# A nanobody against a Streptomyces Fic family toxin

A tryptophan, with its broad indole ring, stands out on a largely helical patch of the target, the toxin component of a Fic family toxin-antitoxin system from Streptomyces. The binder is a nanobody. Every structure here is a computer model, and every binding outcome is calculated from those models rather than measured.

Target sequence: MDLTIDLPWLLELARTQLGDPDVTDWGALEAARARHCFRVMDGLIYDQPHHRAAALFHSLCRVPALEHSNALFGITVAAGYLHASGRTARFTAKEAADLAEQVTAGDVDIRALADTLKEWTERA

Starting nanobody: DVQLQASGGGSVQAGGSLRLSCVASQNVLSLLSIGWYRQVPGSQRERVALIFLQQIIYAGSVEGRFTISRDNAKNSIYLQMNNLKPEDSAVYYCRAFKLSAYWGQGTQVTVSS

Structure prediction before any mutation:
């Protein structure tokens, strides 16, 4: 099943998990939402749940939408998306912080990010 | 839609304990988050305790006194409230979130001096 999420869903996670930071760039939020579900002619560009989660994660870390906590927002959204897709990721707080820092710094491209997220969904 | 039914409220003296229960109509493991909020008249609802994926988050005012737990076989969560204070008096609501938010009906907790 190809789950897509919307702006209200993103705002709920920011509100409940990040202390309701102000949105400083609404365009950045919409870009992340649009990216994860972007379709060409015959299908989704990001055609697996871990690819769509990576698209959200990467966009939210690289293009800050919130006044603070954008790195944590990226991983929170990605983990939530995967869980809602039936693919719960398992990771430590340190692993999440380290990955989010790497994405924010531009050290991890979306493909490598997707591979990491997939591995985290395969843990027992 | 997720239906939630909260119970376990009541009146106790300060220092006492209560255990709240919330039964969900769906598997609680499929939810993104589930937890407890409370509301005093004239105030906004505030988060008390939440299970978000694999993490538990408490409000600072209840940490060390309240414990949230989950019983997956019964599709239930619980809030064990120990060392209750008059400030804990409120209507307690359970709330679940997956793609949208769902609220249970409230259960009144009253702590007297």
């Amino acid at each position: 099943m190809d789950l897509t999420i919307d702006l209200p869903w993103l705002l709920e996670l920011a509100r409940t998990q990040l202390g309701d930071p102000d949105v400083t760039d609404w365009g950045a939020l919409e870009a992340a939402r649009a990216r994860h579900c972007f379709r060409v002619m015959d299908g989704l560009i990001y055609d697996q749940p871990h690819h769509r989660a990576a698209a959200l994660f990467h966009s939210l870390c690289r293009v800050p939408a919130l006044e603070h906590s954008n790195a944590l927002f990226g991983i929170t959204v990605a983990a939530g998306y995967l869980h809602a897709s039936g693919r719960t990721a398992r990771f430590t707080a340190k692993e999440a912080a380290d990955l989010a820092e790497q994405v924010t710094a531009g050290d991890v491209d979306i493909r490598a990010l997707a591979d990491t997220l997939k591995e985290w969904t395969e843990r027992a | 839609d997720v239906q939630l039914q909260a119970s376990g409220g009541g009146s106790v003296q300060a220092g006492g304990s209560l255990r709240l229960s919330c039964v969900a109509s769906q598997n609680v493991l499929s939810l993104l988050s589930i937890g407890w909020y409370r509301q005093v008249p004239g105030s906004q609802r505030e988060r008390v305790a939440l299970i978000f994926l694999q993490q538990i988050i408490y409000a600072g005012s209840v940490e060390g006194r309240f414990t949230i737990s989950r019983d997956n076989a019964k599709n239930s969560i619980y809030l064990q409230m120990n060392n209750l204070k008059p400030e804990d008096s409120a209507v307690y609501y359970c709330r679940a979130f997956k793609l949208s938010a769902y609220w249970g009906q409230g259960t009144q907790v009253t702590v007297s001096s």

Residues are numbered sequentially along each chain, not by an antibody scheme. All mutations are in the nanobody. Each mutant is made from and compared with the current lead, initially the starting design.

## CDR3 and the target's Trp9

What happens to binding when the nanobody carries Phe97Met, replacing a ring that packs against the target's Trp9 and Glu12? Predicted binding deteriorates sharply. No reliable pose emerges, so there are no new contacts to read. Methionine is hydrophobic too, but its flexible chain is probably a poor substitute for a flat ring beside the indole.

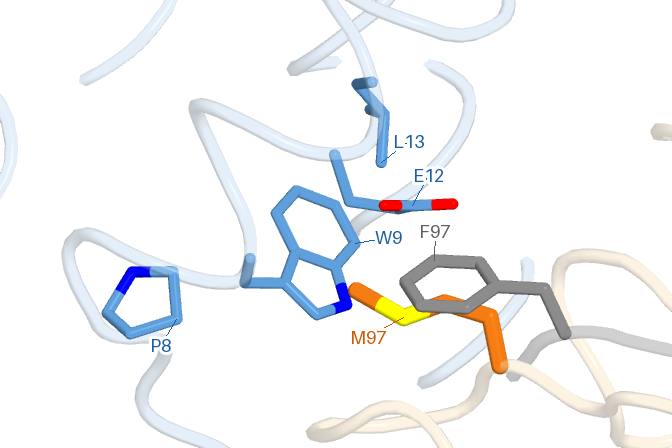
Phe97Met near the target's Trp9 and Glu12, with the old side chain gray, the new one orange and target residues blue. Only one of the repeated predictions is pictured each time, with dashes for its possible hydrogen bonds; the text follows the consensus of the predictions, so the two can differ.

What is the verdict on Lys98Arg, at a residue whose backbone hydrogen-bonds to the target's Trp9? Favourable: predicted binding improves, and this mutant becomes the current lead. Arginine keeps that bond, packs against the target's Ala84 and hydrogen-bonds to its backbone. Nanobody Leu32 also gains contact with Ala84, while nanobody Gln54 loses a hydrogen bond to the backbone of the target's Ala89. Arginine's longer reach and guanidinium group probably help it link the Trp9 and Ala84 helices.

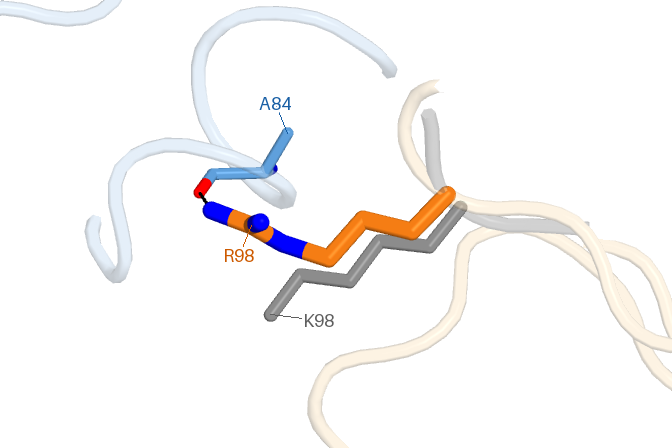
Lys98Arg beside the target's Ala84.

## Around the target's His83

Is the target predicted to be bound less tightly after Leu31Phe, at a CDR1 residue that hydrogen-bonds to the target's His83 through its backbone? Yes, much less tightly in the prediction. That bond survives, but nanobody Arg98 loses its hydrogen bond to the target's Ala84. The ring makes no contact of its own and may disturb the neighbouring loops indirectly.

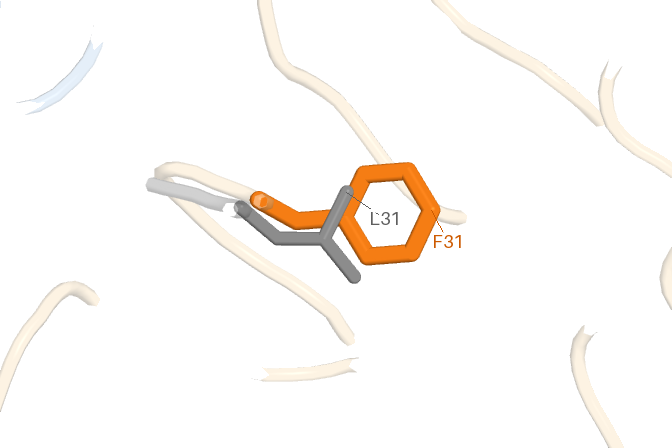
Leu31Phe, with no target residue close enough to be drawn.

Is modelled binding stronger or weaker with Ser30Leu + Arg98Lys + Leu99Gly? In the current lead, Ser30 grazes the target's His83, Arg98 links its Trp9 and Ala84, and Leu99 rests on its Leu3. Predicted binding is far weaker, and the model finds no convincing pose. Lysine at 98 was tolerated in the starting design, so added bulk at 30 or the lost side chain at 99 may contribute, but their effects cannot be separated.

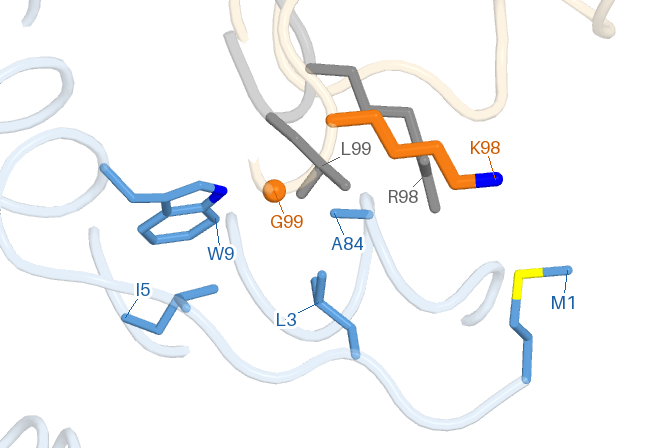
Arg98Lys and Leu99Gly near the target's Leu3, Trp9 and Ala84.

Does Gln54Thr, at a CDR2 residue now without steady target contact, favour or disfavour binding? It disfavours predicted binding. Threonine makes no lasting contact either, and nanobody Leu32 loses its packing on the target's Ala84. The local contacts offer no clear explanation.

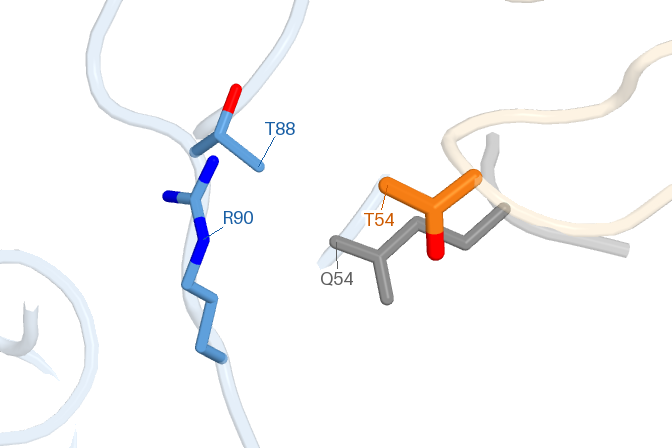
Gln54Thr near the target's Thr88 and Arg90.

Is Ser30Thr + Arg98Trp + Leu99Val predicted to bind more tightly or more loosely than the current lead? The original residues lie by the target's His83, its Trp9 and Ala84, and its Leu3, respectively. The mutant is expected to bind far more loosely, with no dependable pose. Tryptophan may be unable to copy arginine's hydrogen bonding, and valine may fall short of Leu3, but no single mutation can be blamed.

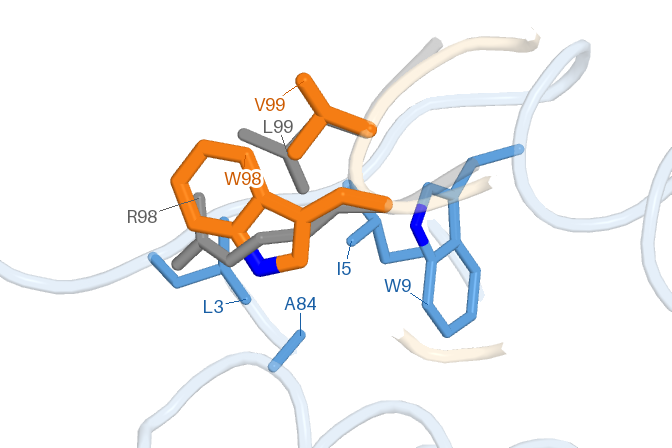
Arg98Trp and Leu99Val near the target's Leu3, Trp9 and Ala84.

## CDR2 against the target's helices

What happens with Phe52Leu, which replaces a ring packed against the target's Leu13, Gln17 and Thr76? Predicted binding deteriorates greatly, and the nanobody has no trustworthy placement. A branched side chain may fit awkwardly into the space that the flat ring occupies.

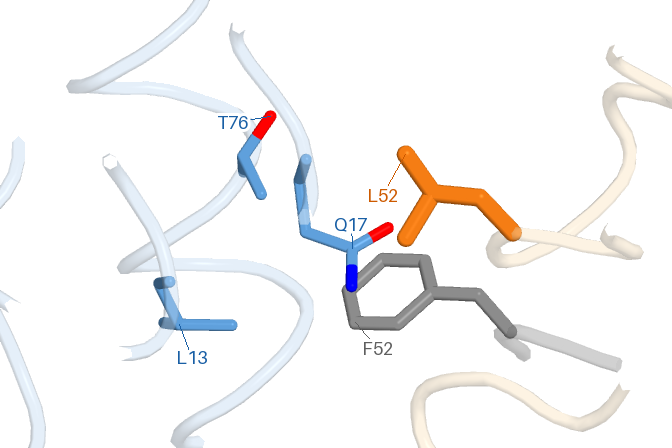
Phe52Leu beside the target's Leu13, Gln17 and Thr76.

And what is the verdict on Phe52Ile, which exchanges the same ring for a side chain branched nearer the backbone? Unfavourable, with much weaker predicted binding. Again no reliable pose appears. Hydrophobicity alone does not seem to satisfy this position.

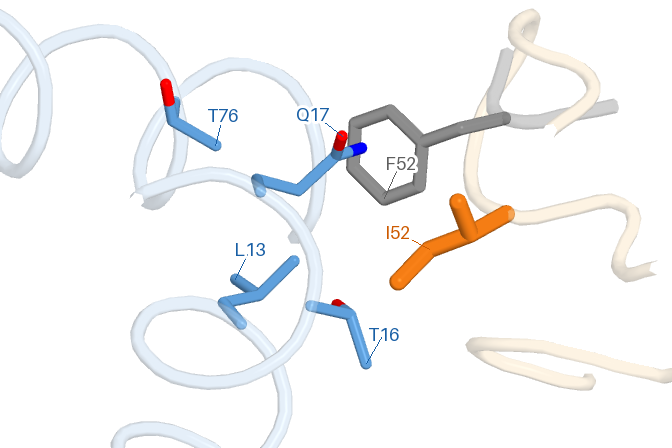
Phe52Ile beside the target's Leu13, Thr16, Gln17 and Thr76.

Is the target expected to be held less tightly after Leu53Met, where leucine packs on its Ala79 and His83? Yes, far less tightly according to the model. Methionine keeps those contacts and adds the target's Gly80, but nanobody Leu32 loses contact with Ala84. The longer chain may intrude on its neighbour's packing, a reminder that an extra contact need not be a gain.

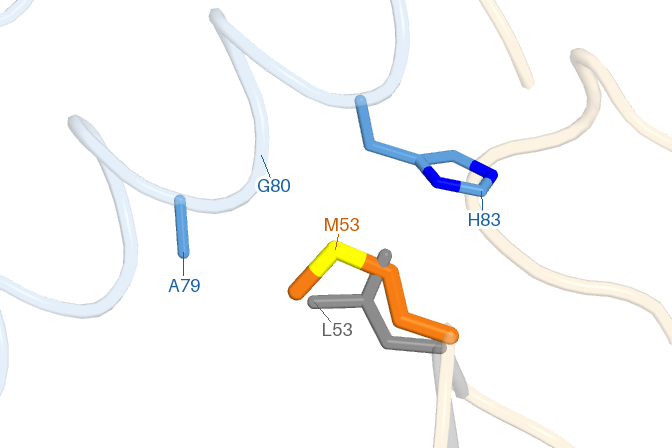
Leu53Met against the target's Ala79, Gly80 and His83.

Which word fits predicted binding with Leu32Ile + Leu50Ser + Leu53Ile, stronger or weaker? Leu32 packs on the target's Trp9, Gly80 and Ala84, Leu50 brushes its Gln17, and Leu53 lies on its Ala79 and His83. Stronger, the prediction says, and this mutant becomes the current lead. Both isoleucines keep the leucines' partners, while Ser50 has no steady target contact. Their different branching may suit a helix face lined with small residues, but the credit belongs to the set as a whole.

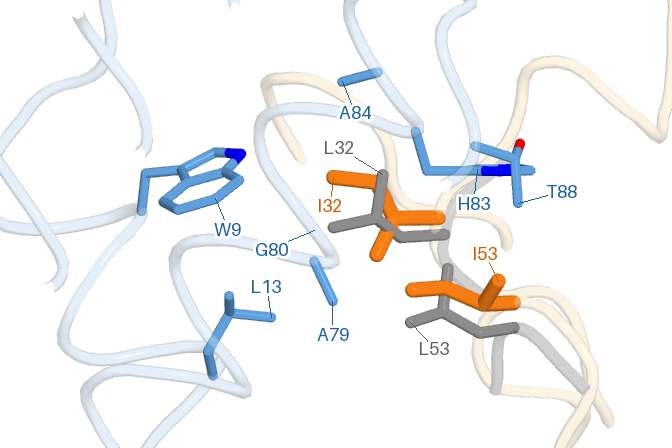
Leu32Ile and Leu53Ile near the target's Trp9, Ala79, Gly80, His83 and Ala84.

Does Ile53Val, shortening the side chain on the target's Ala79 and His83, favour or disfavour binding? It does neither in the prediction, so isoleucine stays. Valine keeps His83 but loses Ala79. Meanwhile nanobody Ile32, Gln54 and Phe97 gain packing on the target's His83, Thr88 and Leu13, respectively, which may offset the loss.

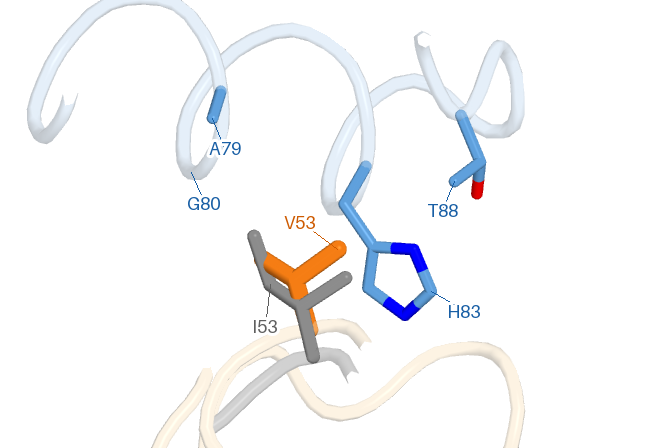
Ile53Val near the target's Ala79, Gly80, His83 and Thr88.

## Along the target's Trp9 to Gln17 helix

Is Phe97Glu, replacing the ring on the target's Trp9 and Glu12, expected to bind more tightly or more loosely than the current lead? Much more loosely, by the calculation. The glutamate loses Trp9 and sits against Glu12, bringing like charges together. Repulsion and the missing aromatic packing probably both count against it.

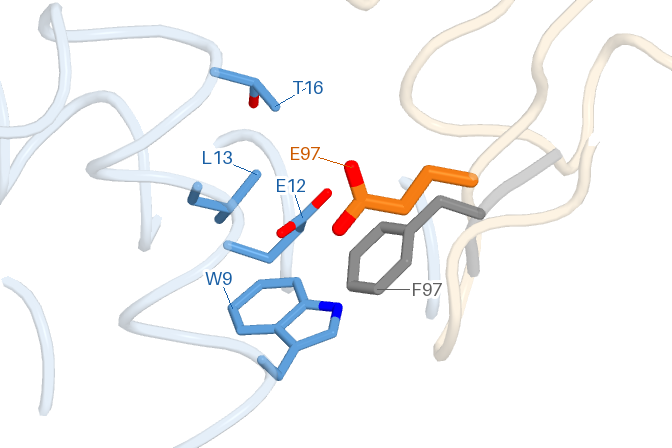
Phe97Glu near the target's Trp9, Glu12, Leu13 and Thr16.

What happens with Ile32Phe + Phe52Asn + Phe97Arg? Ile32 packs on the target's Trp9, Gly80 and Ala84, Phe52 on its Leu13, Gln17 and Thr76, and Phe97 on its Trp9 and Glu12. Predicted binding falls steeply, leaving no credible pose. Arginine could in principle pair with Glu12, but crowding at 32 or the loss of either ring may outweigh that. The causes remain entangled.

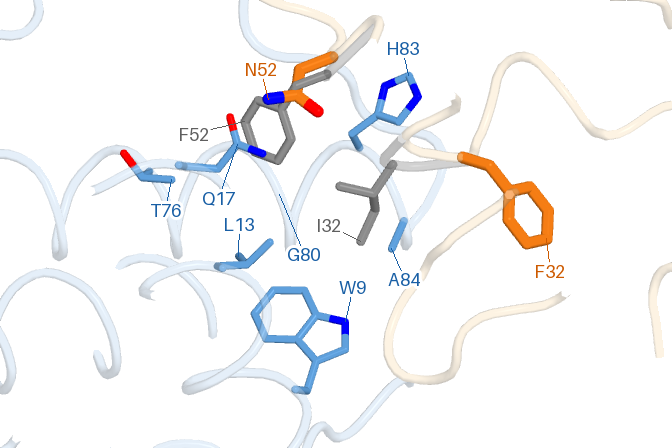
Ile32Phe and Phe52Asn laid onto the earlier design's pose, near the target's Trp9, Leu13, Gln17 and Gly80.

What is the verdict on Phe52Gly, which removes the whole side chain from the target's Leu13, Gln17 and Thr76? Neutral: predicted binding is about unchanged, and the current lead keeps phenylalanine. Glycine only skims Gln17, but the backbones of nanobody Ile32 and Ile53 now hydrogen-bond to that residue, and Ile32 gains packing on Leu13. Nanobody Leu31 loses its bond to the target's His83. The ring is thus dispensable in this background. Glycine may leave room for a compensating rearrangement that leucine and isoleucine would obstruct.

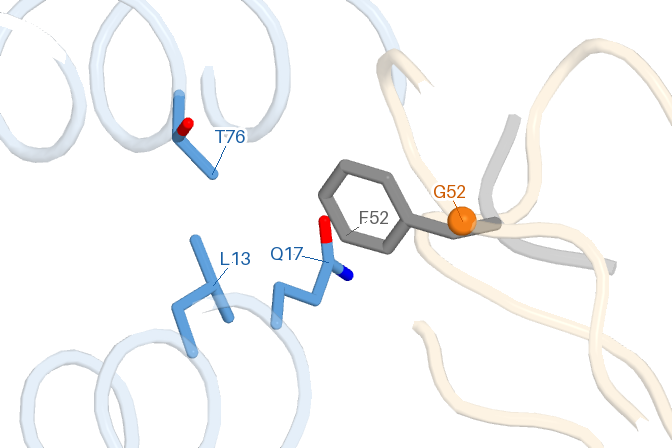
Phe52Gly beside the target's Leu13, Gln17 and Thr76.

Is the target expected to be bound less tightly after Ile32Met + Phe52Tyr + Phe97Pro? These replace the nanobody residues lying on its Trp9, Gly80 and Ala84, on its Leu13, Gln17 and Thr76, and on its Trp9 and Glu12. Yes, predicted binding is far looser, and no pose can be trusted. Proline removes a ring and constrains the CDR3 backbone, making it a plausible culprit, but methionine's length or tyrosine's hydroxyl could also interfere.

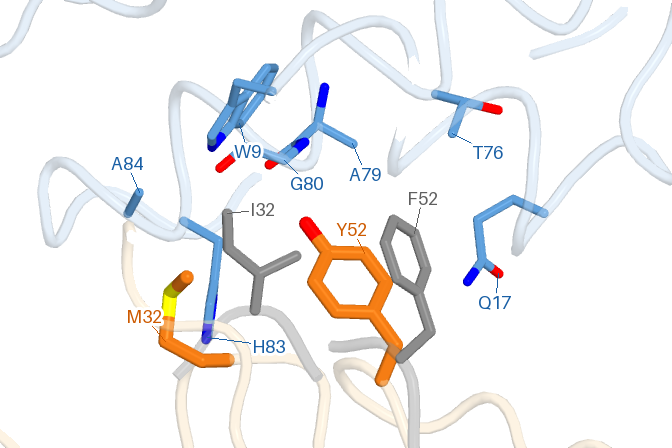
Phe52Tyr and Ile32Met laid onto the earlier design's pose, near the target's Trp9, Gln17, Thr76 and Gly80.

## The rim near the target's Phe91

Is computed binding stronger or weaker with Gln55Tyr, at a CDR2 residue lacking steady target contact? Stronger in the prediction, and this mutant becomes the current lead. The tyrosine just reaches the target's Phe91, in a loop. An encounter between aromatic rings may help, though so light a touch explains the gain only in part.

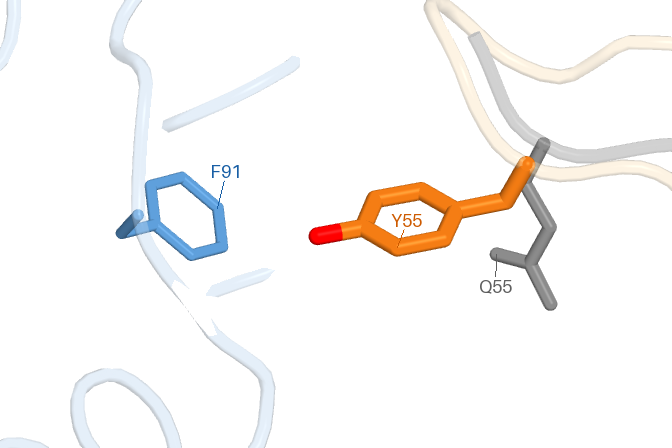
Gln55Tyr near the target's Phe91.

## The complex as a whole

The best design carries Leu32Ile + Leu50Ser + Leu53Ile + Gln55Tyr + Lys98Arg. It is predicted to bind far better than the starting nanobody, and its interface is modelled with confidence.

Final nanobody: DVQLQASGGGSVQAGGSLRLSCVASQNVLSLISIGWYRQVPGSQRERVASIFIQYIIYAGSVEGRFTISRDNAKNSIYLQMNNLKPEDSAVYYCRAFRLSAYWGQGTQVTVSS

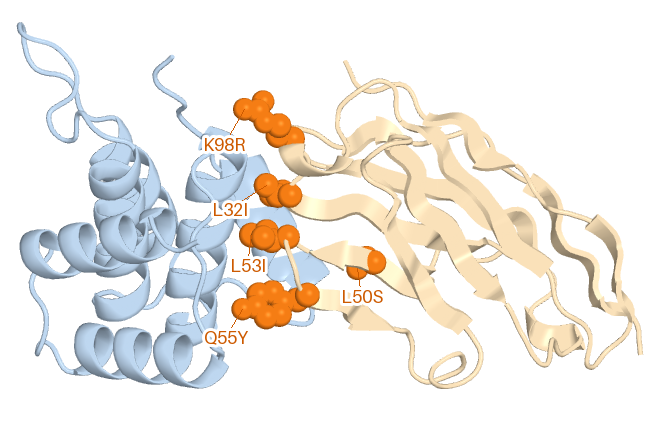
The final complex, with the target pale blue, the nanobody pale orange and side chains that differ from the start shown as orange spheres.

## What this target wants from a binder

The predictions favour a nanobody that spans the target's Trp9 and His83 helices with closely fitted hydrophobic side chains. Phenylalanine at 97 suits Trp9 and Glu12, and arginine at 98 links Trp9 to Ala84. Isoleucine at 32 and 53, introduced together with serine at 50, suits the face around Ala79, Gly80 and Ala84, and valine does about as well at 53. Position 52 accepts phenylalanine or, with rearranged contacts, glycine. Tyrosine is favoured at 55.

Other modelled contacts persist from start to finish, although their contributions are not isolated. The backbones of nanobody Leu29 and Leu31 hydrogen-bond to the target's His83, framework Arg47 bonds to the backbone of its Thr16, and Leu99 packs on its Leu3. Nanobody Arg95 forms a salt bridge with the target's Glu12, despite lying near the like charge of its Arg15.

The predictions disfavour methionine or glutamate at 97, leucine or isoleucine at 52, methionine at 53, phenylalanine at 31 and threonine at 54. They also caution against changing positions 30, 98 and 99 together, or replacing both interface phenylalanines along with Ile32.